The target was a bacterial glycyl-tRNA ligase, the enzyme that attaches glycine to its tRNA, or one domain of it. Its site combined helices, a strand and nearby loops, offering hydrophobic side chains, charged groups and exposed backbone.

Target sequence: MHLNPVLAPYKVAILPLSKQLKEEAEELLLAFVKEFSTTYDETGSIGKRYRRQDSIGTPYCVTVDFDSKDNKTYTLRDRDTMEQVRMSKEEIIKFVKEKIRF

The starting binder was a nanobody: EVQLVESGGGVVQPGGSLRLSCAASGSTDGPPDGYWYRQAAGIERELIATILSDGIPVYVDSVKGRFTISRDNSENTMYLQMNSLRAEDTGLYYCAARKGINDYRADYWGQGTLVTVSS

The predicted pose of the binder on its target:
């Protein structure tokens, strides 16, 4: 059972795939925390991170990969549908805010 | 609810240092992350540093390497150590905390403490 996104303690978890992507992930976190509660998860495989975030109710995971460094796009995973879509920072903010709007 | 009180602002010369404090009282339903913002005259308030619940600090580029955010949980106080201050660091500094789980942004603010960097 998945928490309604409005009720989740963190709306987004940022998942850098490599330590080399730390600066990119931190820049993204600073942008997101101004808009909604955001956490950071860099431990273990991507699948283990998804499970960890699902278990605490986080509706969206945003993955930072090496393509993100080049083109400033990130993969948003929807917990409920398991779909993944590559989006810009601004698109993710707009998308998430629409989903958690009261 | 949370009350936040900033202190430690003042007038310093370029290259100087100041340590800001943010004392918190009360409780919130939101994540325990802490935030420092600053506001220069004529500009919107900008986030400059955050400290996550696990103690990990994150900084904007303009302050990275010069400012250090920290927390003393036994004192319920967050700090901003500001070194190598520059004229462009002049402004009103606010600490902030998340009000609740469903809030989009920090809801509790202090009154601010003024930092002036001038020769």

Nothing was measured in a lab, so every structure and outcome here was a computed prediction. Numbering ran sequentially along each chain, and residues are the binder's unless marked as the target's.

At the start, Leu47 and Val58 lay against target Leu30, and Lys64 formed a salt bridge with target Glu26. Pro31 met target Tyr10, Ile101 met target Leu7, and Arg98 and Tyr104 hydrogen-bonded to the target's backbone. Each mutant was compared with the reference, meaning the best design so far.

Next to the starting reference, the mutant with asparagine in place of Asp33 and alanine in place of Val58 was predicted to bind worse. Asp33 in CDR1 had grazed target Tyr10, while Val58 in CDR2 had covered target Glu26, Leu29 and Leu30. The mutant could not be placed reliably, leaving the cause open.

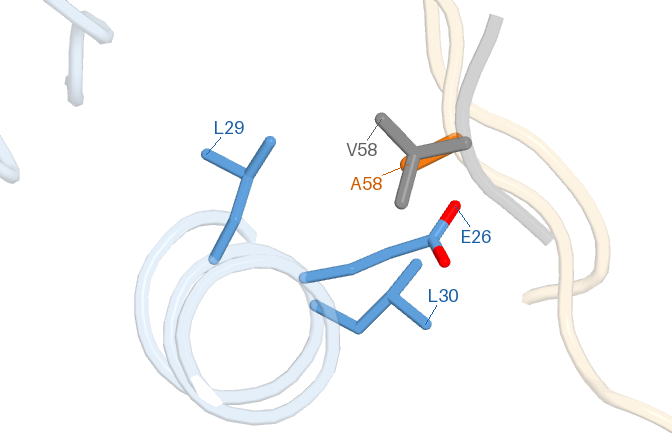
Alanine in place of Val58 by target Glu26, Leu29 and Leu30, with the old side chain gray, the new orange and the target's residues blue. The close-ups each come from a single predicted structure, whose polar contacts are dashed; the text goes by what most predictions agree on, which may be fewer bonds.

With alanine in place of Pro31 and phenylalanine in place of Tyr59, modelled binding held about steady. Position 31 lost its contact with target Tyr10, which therefore seemed dispensable, and either ring at 59 only brushed target Leu30. Neither substitution was kept.

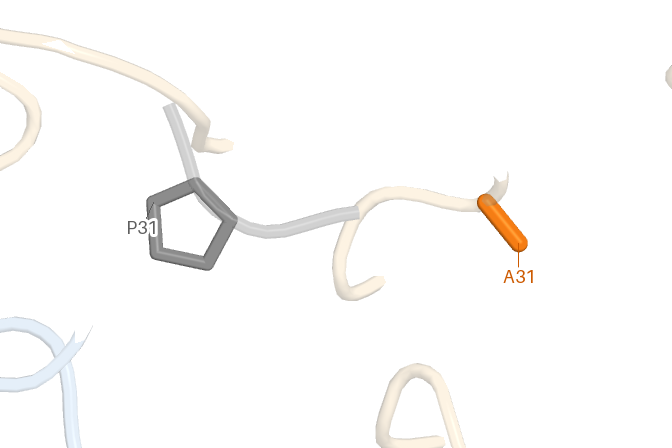
Alanine in place of Pro31, with the old binder overlaid on the new pose and no target residue nearby.

After glycine went in place of Arg98 and alanine in place of Ile101, the binder showed a loss in predicted affinity. Arg98 in CDR3 had hydrogen-bonded to the backbone of target Val33, and Ile101 had rested on target Leu7. No dependable pose emerged, though glycine has no side chain to replace arginine's bond.

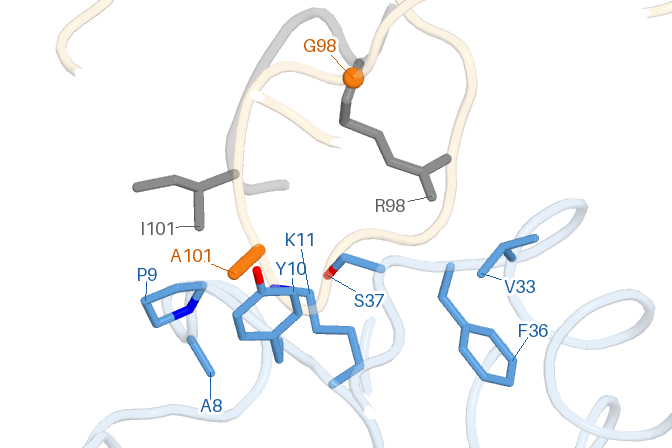
Glycine in place of Arg98 and alanine in place of Ile101, overlaid on the earlier pose near target Lys11, Val33 and Ser37.

For tyrosine in place of both Thr50 and Asn102, with phenylalanine in place of Tyr59, computed binding deteriorated. The original residues had only skimmed the target, around its Leu30 and Leu7. The added rings may have lacked room, but the pose was too uncertain to tell.

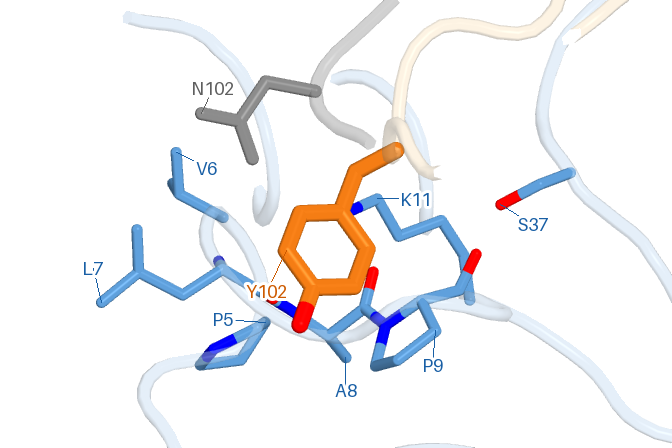
Tyrosine in place of Asn102, overlaid on the earlier pose near target Val6 and Leu7.

Valine in place of Pro31 and arginine in place of Asp103 yielded a looser predicted binder. Pro31 had leaned on target Tyr10, whereas Asp103 had no lasting partner. With the mutant's position unresolved, the contacts offered no explanation.

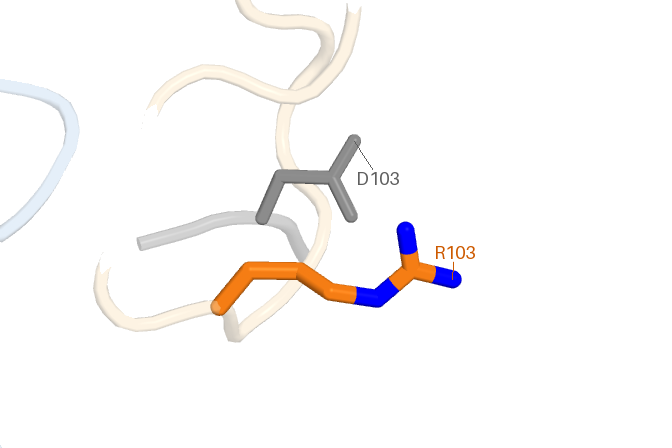
Arginine in place of Asp103, with no target residue close enough to draw.

Next to the reference, the mutant with histidine in place of Ile56, alanine in place of Ile101 and tyrosine in place of Asp103 was predicted to bind far better. Where isoleucine had made no steady contact, His56 hydrogen-bonded to target Glu26 and lay against target Tyr40, roles suited to a polar ring. Ala101 still met target Leu7 and added a backbone hydrogen bond to target Lys11. Tyr103 found no partner, and the Lys64 salt bridge disappeared. No substitution could be credited alone, and all three entered the new reference.

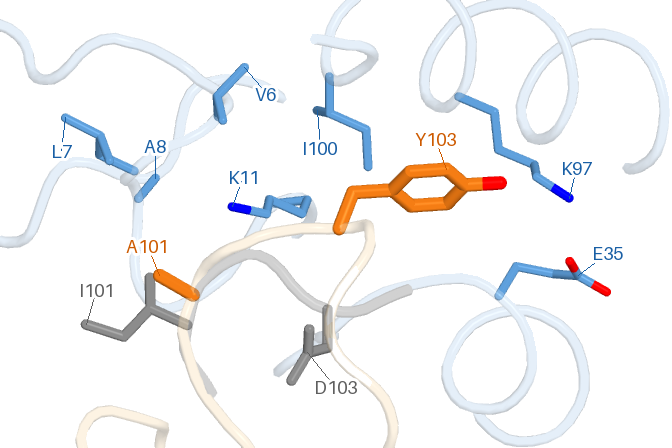
Alanine in place of Ile101 and tyrosine in place of Asp103, with target Leu7, Lys11 and Glu35.

With asparagine in place of Asp54 and glycine in place of Tyr104, modelled binding stayed about level. Asn54 bonded to the backbone of target Tyr40, and Gly104 paired with that of target Glu35 and Phe36. Ala101 slipped off target Leu7, perhaps cancelling those gains, and the reference stood.

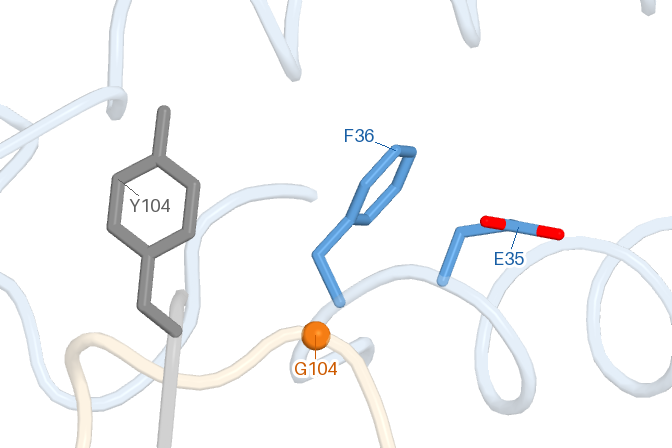
Glycine in place of Tyr104 by target Glu35 and Phe36, with the old binder overlaid on the new pose.

After phenylalanine went in place of both Pro31 and Val58, and tyrosine in place of Arg98, predicted affinity fell sharply. No reliable pose remained. The rings may have crowded target Tyr10 and the helix bearing target Leu30, or Arg98's bond to target Val33 may have been missed.

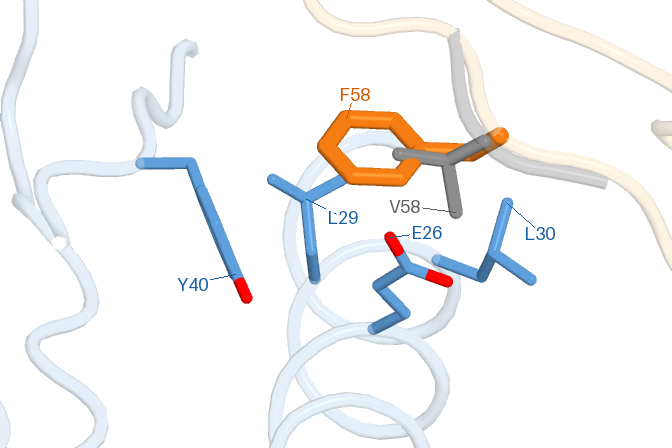
Phenylalanine in place of Val58, overlaid on the earlier pose near target Glu26, Leu29, Leu30 and Tyr40.

For leucine in place of Pro31, tyrosine in place of Asp33 and methionine in place of Arg98, computed binding deteriorated greatly. In the reference, Asp33 hydrogen-bonded to target Tyr10 and Arg98 to the backbone of target Val33. Replacing both charged groups plausibly explained why the mutant found no settled position.

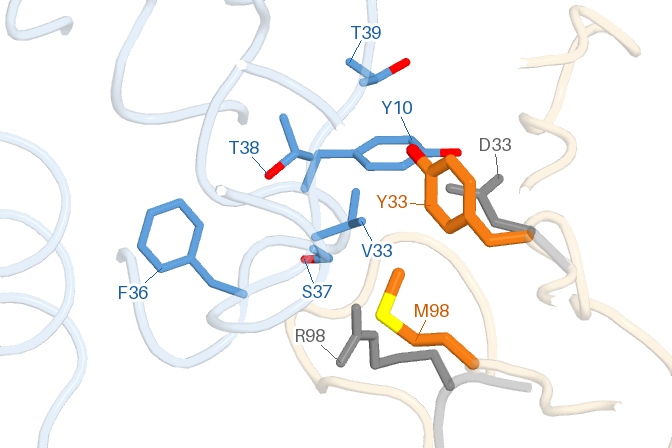
Tyrosine in place of Asp33 and methionine in place of Arg98, overlaid on the earlier pose near target Tyr10 and Val33.

Isoleucine in place of Pro31 and valine in place of Ala101 yielded a weaker predicted binder. Position 31 left target Pro9 and Tyr10, and position 101 left target Leu7 and Lys11. These beta-branched side chains may have fitted poorly against that stretch.

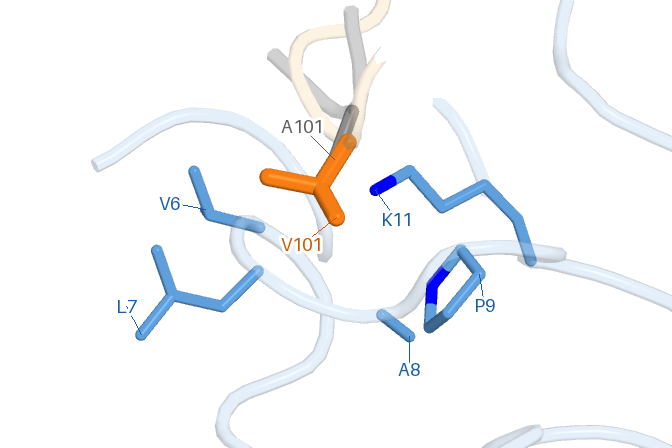
Valine in place of Ala101 near target Leu7, Ala8 and Lys11.

Next to the reference, the mutant with valine in place of Ser53 and serine in place of Arg98 was predicted to bind far worse. Valine lacked the hydroxyl for Ser53's bond to target Tyr10, and Ser98 seemed too short to reach target Val33. Asp33 also stopped packing against target Tyr10.

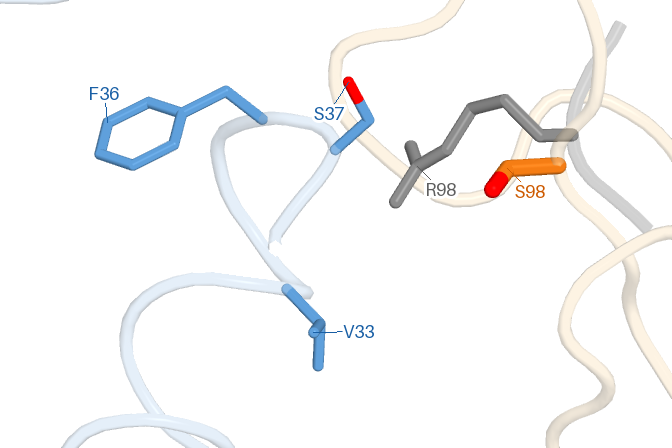
Serine in place of Arg98 near target Val33, Phe36 and Ser37.

With arginine in place of Asn102 and glycine in place of Tyr104, modelled binding rose. Arginine's long side chain lay against target Leu7, which asparagine had only grazed, while Gly104 sat lightly by target Glu35 to Ser37. The added packing may have helped, and the pair was carried forward together.

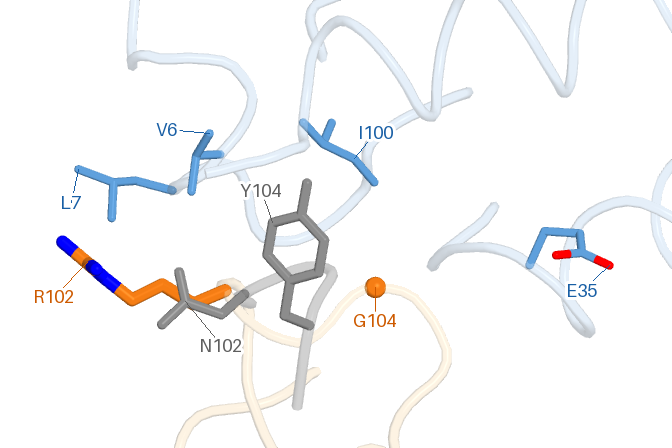
Arginine in place of Asn102 and glycine in place of Tyr104 by target Leu7 and Glu35, with the old binder overlaid on the new pose.

After asparagine went in place of Asp33 and alanine in place of Val58 on this reference, the binder showed a large loss in predicted affinity. Asn33 abandoned target Tyr10 for the backbone of target Thr38, and Ala58 no longer reached target Leu29. Leu52 gained contact with target Thr39, but Pro31 lost target Tyr10, Ala101 its bond to target Lys11, and Arg105 its contact with target Glu35.

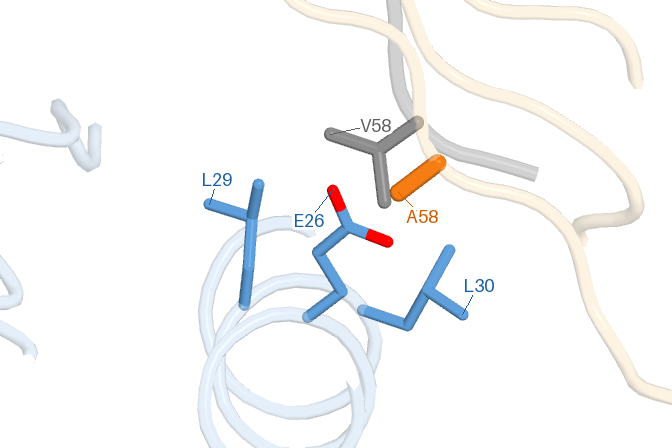
Alanine in place of Val58 beside target Glu26, Leu29 and Leu30.

For asparagine in place of Asp33, alanine in place of Val58 and arginine in place of Lys99, computed binding deteriorated steeply. Asn33 again switched to target Thr38, and Ala58 fell short of target Leu29. Arg99 made no lasting contact, and new packing by Thr50 and Leu52 brought no rescue.

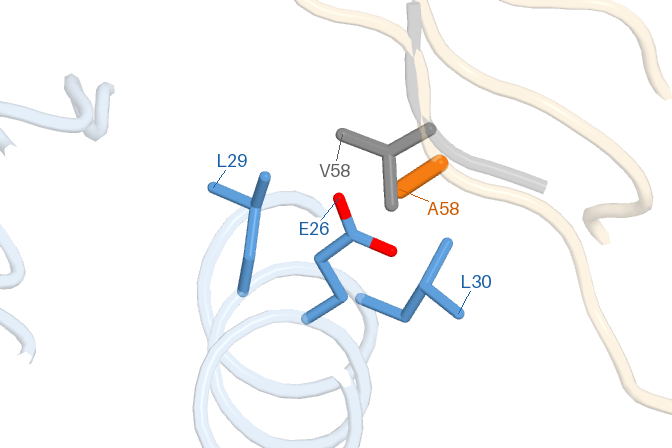
Alanine in place of Val58, shown with target Glu26, Leu29 and Leu30.

Threonine in place of Ser53 and leucine in place of Arg102 yielded a looser predicted binder. Threonine preserved the hydrogen bond to target Tyr10, but Pro31 and Asp33 stopped packing there, possibly displaced by its methyl group. Leu102, although hydrophobic, only skimmed target Val6 and Leu7.

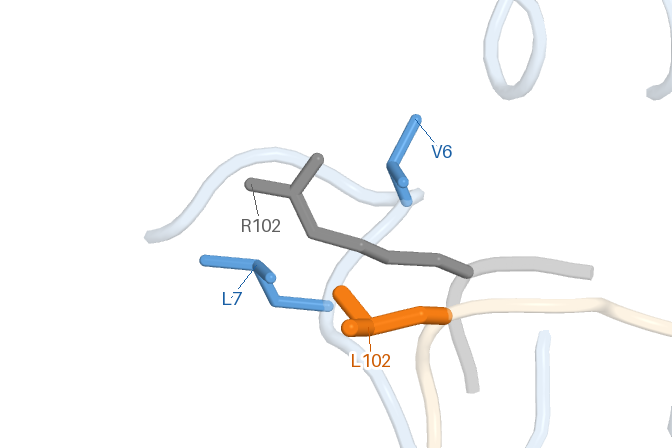
Leucine in place of Arg102 near target Val6 and Leu7.

Next to the reference, the mutant with asparagine in place of Asp54 and alanine in place of Val58 was predicted to bind better. Asn54, whose amide can donate a hydrogen bond, engaged the backbone of target Tyr40, and Leu52 settled against target Thr39. Ala58 retained target Glu26 and Leu30, though Pro31 and Arg105 lost packing. Both substitutions joined the reference. This suggested that Asn33 had caused the earlier losses involving Ala58, unless Asn54 was masking a cost here.

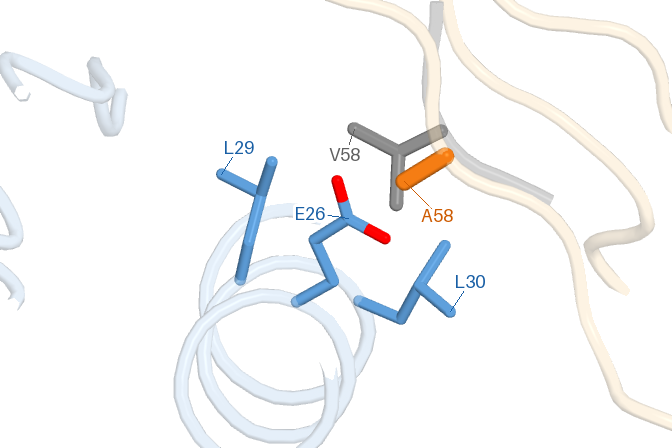
Alanine in place of Val58 against target Glu26, Leu29 and Leu30.

With methionine in place of His56 and tyrosine in place of Arg98, modelled binding dropped sharply. Methionine lay against target Leu29 and Tyr40 but could not donate histidine's bond to target Glu26. Tyr98 lost arginine's bonds to the backbone of target Val33 and Phe36. The return of the Lys64 salt bridge did not compensate.

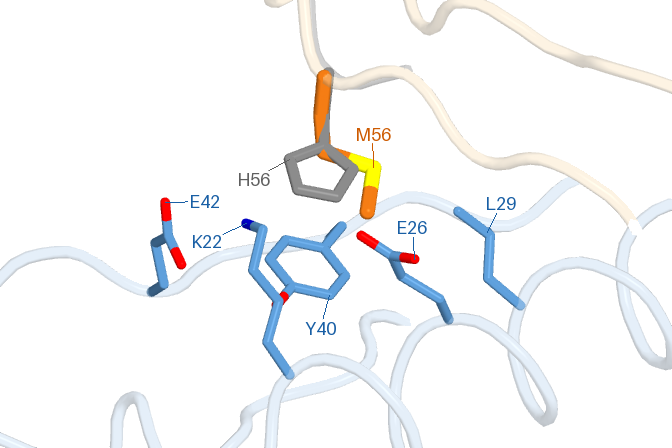
Methionine in place of His56 near target Glu26, Leu29 and Tyr40.

After tryptophan went in place of Tyr35 and glutamine in place of His56, the binder showed a large loss in predicted affinity. Trp35 only brushed target Val33, where tyrosine had packed, and Gln56 kept target Tyr40 but lost the bond to target Glu26. Asp33 also left target Tyr10, perhaps shifted by the larger ring nearby.

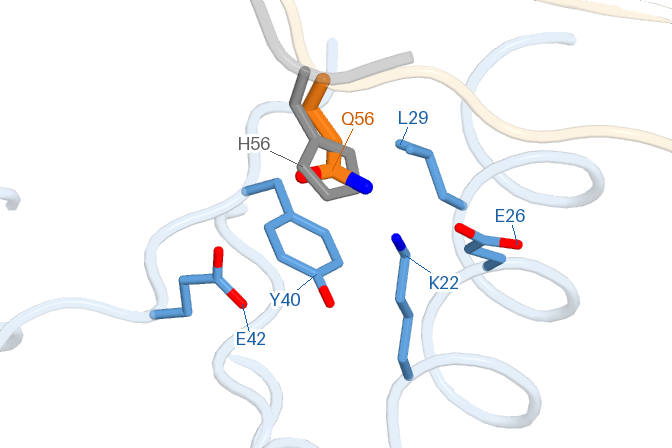
Glutamine in place of His56 near target Glu26, Leu29 and Tyr40.

The best design overall carried Asn54, His56, Ala58, Ala101, Arg102, Tyr103 and Gly104. It was predicted to bind far better than the start, with a confidently modelled interface.

Final sequence: EVQLVESGGGVVQPGGSLRLSCAASGSTDGPPDGYWYRQAAGIERELIATILSNGHPAYVDSVKGRFTISRDNSENTMYLQMNSLRAEDTGLYYCAARKGARYGRADYWGQGTLVTVSS

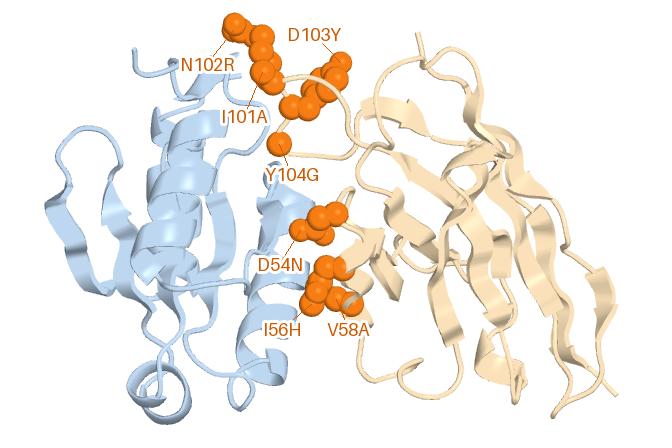
The final complex, with the target pale blue, the binder pale orange and the substituted side chains as orange spheres.

The predictions favored a binder that hydrogen-bonded to the target's exposed backbone, using a long arginine at 98 for target Val33 and Phe36, an amide at 54 for target Tyr40, and glycine's backbone at 104 for target Glu35. They also favored aspartate at 33 and serine at 53 around target Tyr10, and histidine at 56 between target Glu26 and Tyr40. Tyr35, Leu47, Leu52 and a small residue at 58 covered the hydrophobic helix face, while alanine at 101 fitted beside target Leu7 and Lys11.

Every mutant that replaced Arg98, Asp33 or His56 was predicted to bind worse, as were those with bulkier rings at 35, 50 or 58. These were the changes to avoid, although substitutions always came in groups, so each preference remained an inference.